# Reshaping a minibinder against a MarR-type protein

The target, an HTH MarR-type domain-containing protein from Lactobacillaceae, offers its binder a surface in two parts. One is a helix displaying methionine, histidine and tyrosine among polar neighbours. The other is a patch of small side chains bordered by arginine and lysines. A 64-residue minibinder lays its first helix across both and brings its second helix against the patch.

Target sequence: MTQPSDLNNLMRSIQMKEQHLYYEQTADYQLSPSQGRALIYIDKHPGVNQKELAERFRLRGASVSTLIKKLVALDYVEKRPSRGSQDRSNRLYLTAAGTALVAQLQTIFTGVENRLVAHVTPEEVATLIRILSKIDQKLIE

Starting binder: MSPKEAEIYIEVYLEQIKFKLRDIKDLKAEPDSDSPEVKDEIADLREEVEDLKRQLREFLRSLQ

Structure prediction before any mutation:
Amino acid sequence: MTQPSDLNNLMRSIQMKEQHLYYEQTADYQLSPSQGRALIYIDKHPGVNQKELAERFRLRGASVSTLIKKLVALDYVEKRPSRGSQDRSNRLYLTAAGTALVAQLQTIFTGVENRLVAHVTPEEVATLIRILSKIDQKLIE
Amino acid sequence: MSPKEAEIYIEVYLEQIKFKLRDIKDLKAEPDSDSPEVKDEIADLREEVEDLKRQLREFLRSLQ
């Protein structure tokens, strides 16, 4: 095996282990990754409409509409009417239950991030960020 | 790779497939499910599912 191959395998392994940790710690909520991302985004952008959400996540309108319908049915999101006559998109807000869930999700995500680096020094983390940023920036240039 | 690590990979692939299949099911239940826009989205999701299945099969072969 080559060093580039070893690096690629480690990156894939770390990604899979992180995804496993997210699934394991969010299992009780029965949320898809897209649902979780949408809730967090709405928390940070109260009043966002479905069109803006679709553009942000690079999703088709049908997927976003269905996703939002599910979140409303679960009582995590509420829709409020848009004021504009040309804009019939409802504005999206978290319910109290949705806000509490986002707080729990943020705690889980922070916990996973802390576990990722629990056995490396802050200096090592800074070096790794510098190296990975360089690779990321140049990969598709 | 250890048996535990292999189990993690398999679980992650299966969870990803599960959620995409759920998205397809939800889109098919929409009143406008026969529109070209919804059909295109379902086709895109089906392709993603097939790609994940292929990745899982390739991973399983690598364990032999």

All structures and effects on binding described here are computed, and none has been measured. Each mutant is made from the reference, the best design so far, and compared with it. Target residues are always labelled as such, and all others belong to the binder.

## Helix 1 along the target helix

The first mutant carries E5W. Near the start of helix 1, E5 rests against target K17 and forms a salt bridge with it. The swap is predicted to weaken binding. Tryptophan finds no lasting partner, and two distant contacts also disappear, F19 with target P33 and E30 with target T66. Losing the charge pair is the likeliest cause.

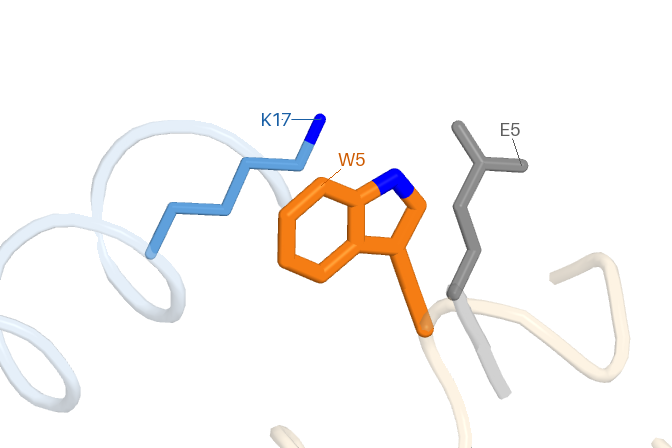
E5W beside target K17, with the old side chain in gray, the new one in orange and the target in blue. These views use one predicted model apiece and draw its polar contacts as dashes; only those that persist from model to model count as bonds in the text.

Next come V12Y, Q16R and D26G together. V12 nestles among target M16, Q19, H20 and Y23, Q16 touches target Y23, and D26 pairs with target K70. Binding is predicted to weaken greatly, and the binder can no longer be placed reliably. Tyrosine may be too large for the valine's niche, and glycine may loosen the helix, but their effects cannot be separated.

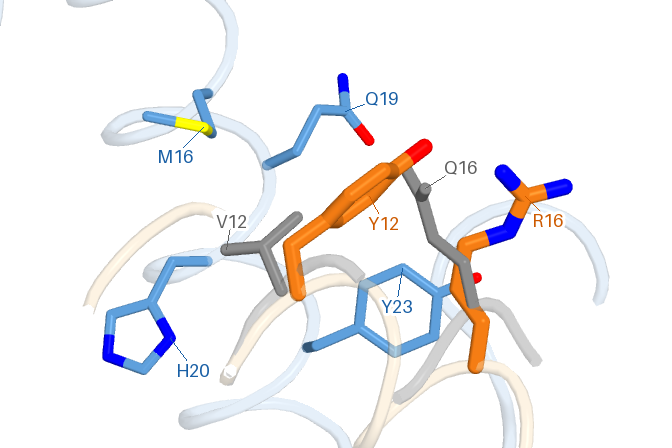
V12Y and Q16R with target M16, Q19, H20 and Y23.

I8W and E41D alter both helices. I8 lies against target H20, while E41 touches target R60 and hydrogen-bonds to target S63. This pair is predicted to weaken binding sharply, leaving no dependable model of the complex. Crowding by the indole ring is plausible, though the shortened acid could contribute.

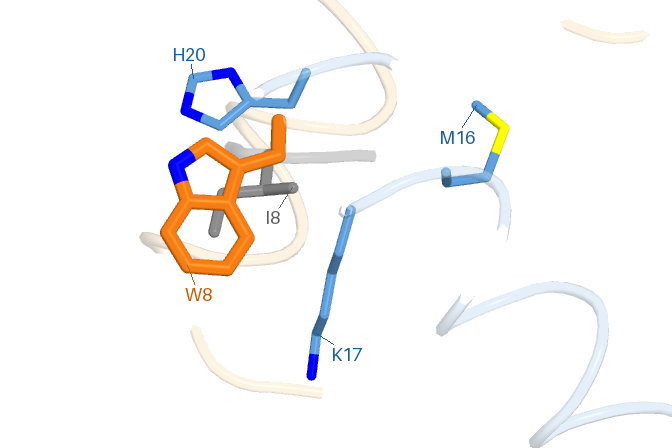
I8W with target M16, K17 and H20.

I8E, on its own, puts an acid in place of the isoleucine that meets target H20. It is predicted to weaken binding greatly, and no clear bound arrangement emerges. Here position 8 alone is responsible. It probably needs a nonpolar side chain, since a carboxylate is costly to withdraw from water.

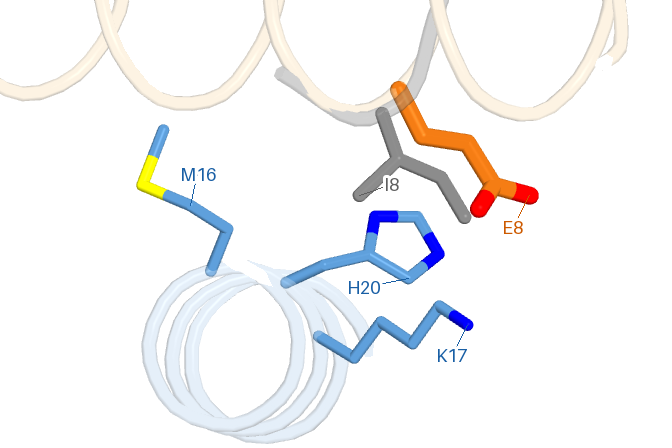
I8E laid onto the reference's pose, with target M16, K17 and H20.

## The small-residue patch and the length of helix 1

E41G removes the helix 2 side chain that reaches target R60 and S63. The swap is predicted to strengthen binding, and this mutant becomes the reference. Glycine only grazes target A62 and T66, but contacts shift elsewhere. D23 gains a hydrogen bond to target Q35 and a salt bridge to target K70, while a few others go, including the hydrogen bond from E30 to target T66. Removing bulk may let the binder settle more comfortably, so even a side chain with good contacts can be an obstacle.

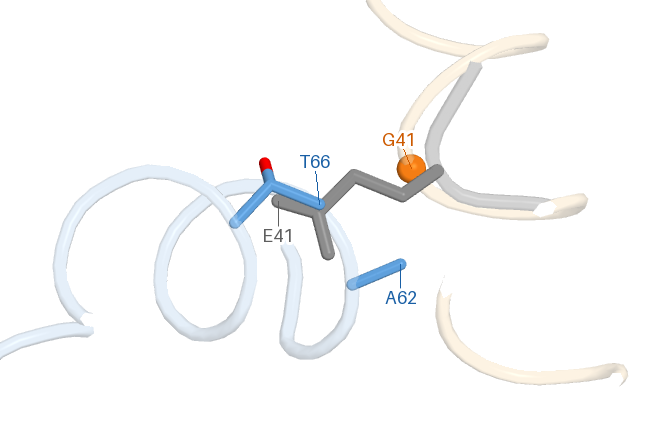
E41G near target A62 and T66, with the old binder laid onto the new pose.

The following mutant combines I8S, V12H and E15F. In the reference, I8 touches target K17 and H20, V12 touches target M16, Q19 and H20, and E15 leans on target Y23. Together the swaps are predicted to weaken binding severely. There is no trustworthy structure to inspect, but making two neighbouring nonpolar contacts polar is a reasonable suspect.

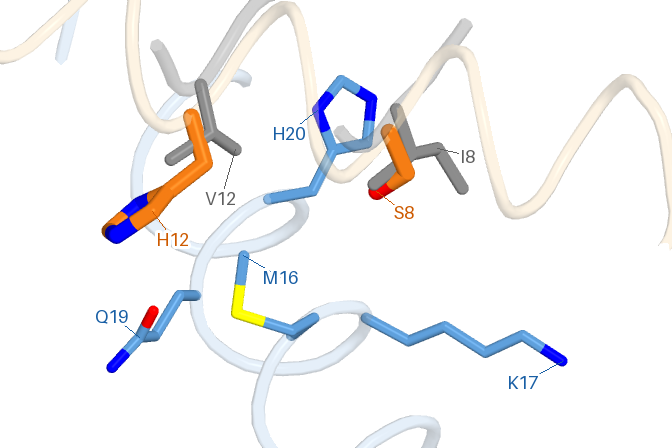
V12H and I8S with target M16, K17, Q19 and H20.

In the loop between the binder's helices, E30S replaces a glutamate that forms a salt bridge with target K69. Predicted binding is essentially unchanged, so the reference stays. Serine hardly reaches the lysine. The bridge seems to be worth little, as is common when water competes for both charges.

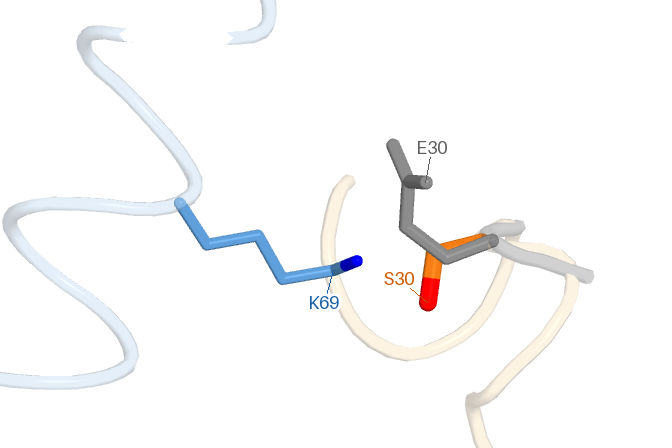
E30S beside target K69.

L27F and G41N enlarge two residues facing the patch. L27 sits against target T66 and K69, and G41 skims target A62 and T66. The combination is predicted to weaken binding. F27 keeps the leucine's partners and N41 hydrogen-bonds to target T66. However, E37 loses its packing against target S65, and D44 loses packing against target R60 and a hydrogen bond to target S63. The added bulk may nudge helix 2 out of place.

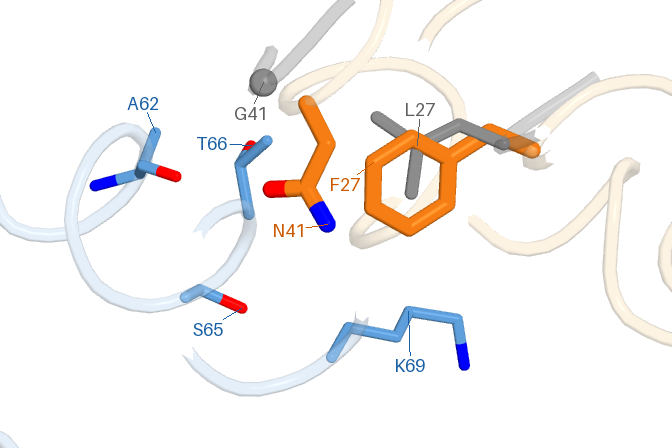
L27F and G41N with target A62, S65, T66 and K69.

Another mutant brings together I8R, D23E and K53M. I8 contacts target K17 and H20, D23 links to target Q35 and K70, and K53 has no regular partner on the target. These swaps are predicted to weaken binding by a wide margin, and the binder's position becomes uncertain. Arginine at position 8 would put positive charge beside target K17, a possible cause that this mutant does not isolate.

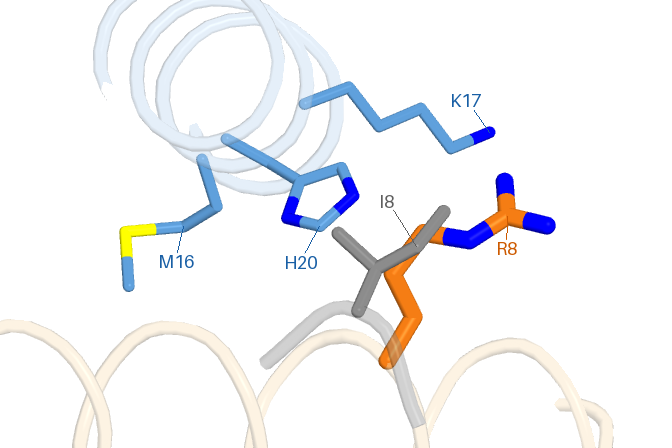
I8R with target M16, K17 and H20.

## The charged edges of the interface

E5D shortens the acid paired with target K17, while Y9H changes the ring lying across target R12, S13 and M16. The pair is predicted to leave binding about the same and is not adopted. D5 preserves the salt bridge, and H9 still touches target S13 and M16. The smaller residues apparently retain most of what matters here.

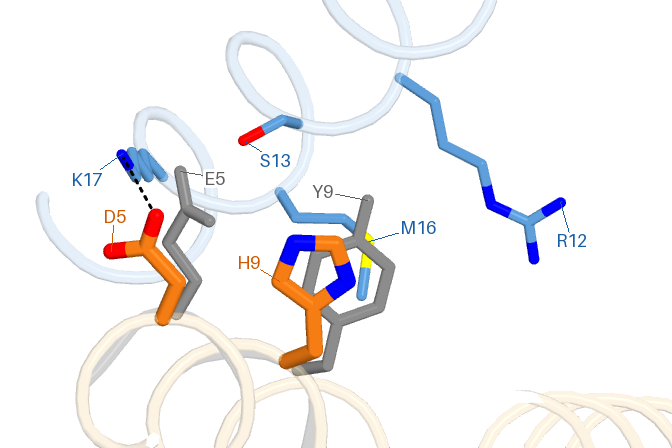
Y9H and E5D with target R12, S13, M16 and K17.

On helix 2, E37H and D44Y exchange two acids for rings. E37 hydrogen-bonds to target S65, and D44 has a salt bridge with target R60 and a hydrogen bond to target S63. Binding is predicted to weaken. H37 merely brushes target A62 and S65, while Y44 lies against target R60 and S63 without either polar link. The new packing probably fails to repay what the two positions give up.

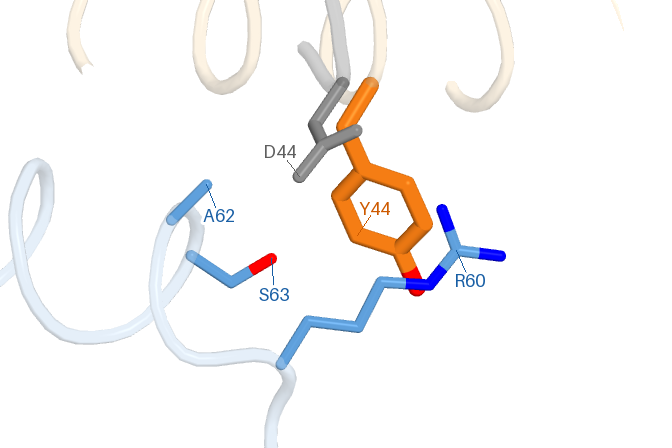
D44Y with target R60, A62 and S63.

E5A, Q16M and G41S span the interface. E5 pairs with target K17, Q16 rests on target Y23, and G41 lies near target A62 and T66. This mutant is predicted to weaken binding. The methionine adds contact with target Q19 and the serine hydrogen-bonds to target T66, but A5 holds on to nothing. Links from R22 to the backbone of target Q30 and from D26 to target K70 also vanish. Both the missing acid at position 5 and the added side chain at 41 echo earlier setbacks, and either could be responsible.

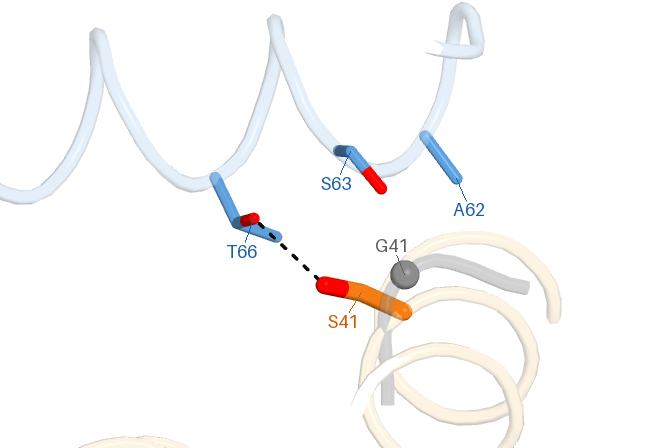
G41S with target A62, S63 and T66.

## Around target Y23, H20 and R60

E5D now appears with F19H. E5 is the partner of target K17, and F19 spreads over target Y23, Q30, L31 and S32. The two swaps are predicted to strengthen binding, and both enter the reference. D5 keeps its salt bridge and H19 sits against target Y23 and L31, while R22 and D26 lose their links to target Q30 and K70. These contacts do not explain the gain. A smaller, more polar ring may suit the target's loop, but F19H is never tested alone.

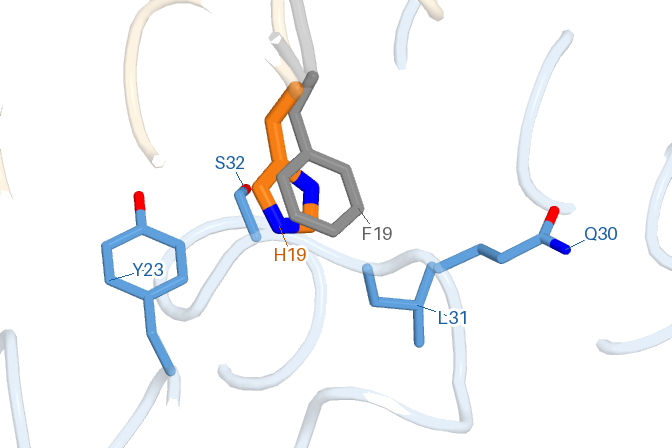
F19H with target Y23, Q30, L31 and S32.

E15K and D23A replace two acids on helix 1. E15 touches target Y23, and D23 bonds to target Q35 and K70. The mutant is predicted to weaken binding greatly. K15 still meets the tyrosine, but A23 makes no stable contact, and D26 takes over the pairing with target K70. Losing the aspartate's bonds is a likely cause, although added positive charge may also sit poorly against this basic surface.

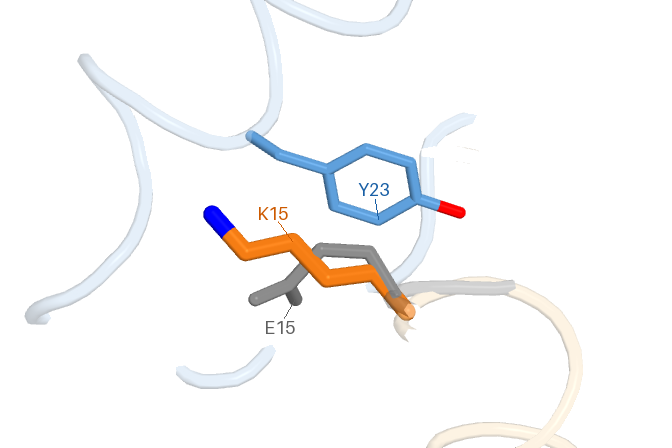
E15K beside target Y23.

I8V trims one carbon from the side chain lying against target K17 and H20. No appreciable change in binding is predicted, and the reference keeps isoleucine. Valine holds both contacts. Set beside I8E, this suggests that compact nonpolar character matters more here than exact length.

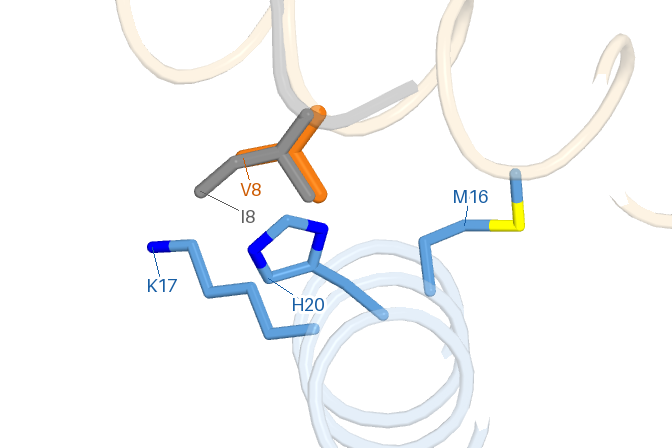
I8V with target M16, K17 and H20.

E15A, D40E and D44I come as a set. E15 leans on target Y23, D40 just reaches target A62, and D44 bonds to target R60 and S63. The set is predicted to strengthen binding, and all three swaps are kept. A15 still touches target Y23, the longer E40 settles against target A62, and I44 lies along target R60 without the former polar bonds. Alanine favors helices, and isoleucine can cover the hydrocarbon part of an arginine. Either effect, or the extra reach at position 40, could account for the gain.

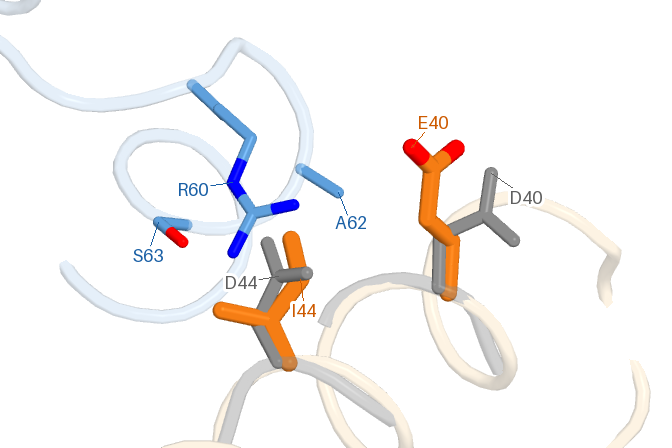
D44I and D40E with target R60, A62 and S63.

## The whole interface

The best design carries E5D, E15A, F19H, D40E, E41G and D44I. Together these swaps are predicted to strengthen binding greatly over the start, and the interface is modelled with confidence.

Final binder: MSPKDAEIYIEVYLAQIKHKLRDIKDLKAEPDSDSPEVKEGIAILREEVEDLKRQLREFLRSLQ

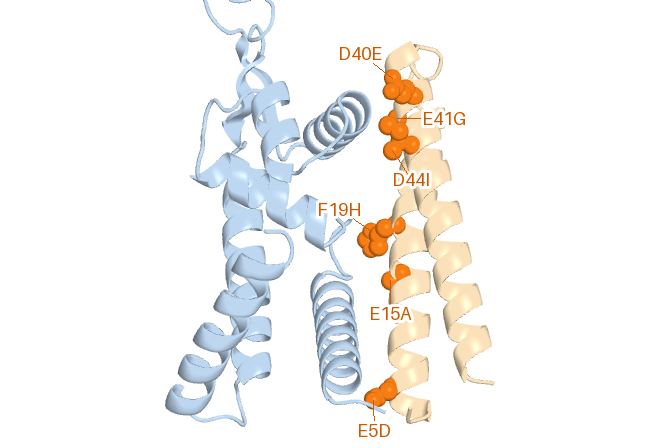
The final complex, with the target in pale blue, the binder in pale orange and side chains that differ from the start as orange spheres.

Against the target helix, the predictions favor compact nonpolar side chains: isoleucine or valine at position 8 and, on less direct evidence, valine at 12. Together they cover target M16, K17, Q19 and H20. Beside them, an acid of either length at position 5 pairs with target K17. Around target Y23, the favored combination is alanine at 15, glutamine at 16 and histidine at 19, though none is tested singly.

At the patch, the predictions favor glycine at 41 and an aspartate at 23 that reaches target Q35 and K70. Glutamate at 40 and isoleucine at 44 fit against target A62 and R60, while E47 supplies a salt bridge to that arginine. The loop's acid at position 30 appears dispensable.

The predictions argue against charge at position 8 and, more tentatively, against bulky or polar residues at 8 and 12, removal of the acids at 5 and 23, and any side chain at 41. An added hydrogen bond is no guarantee of stronger predicted binding, so each swap is best judged by what happens across the whole interface.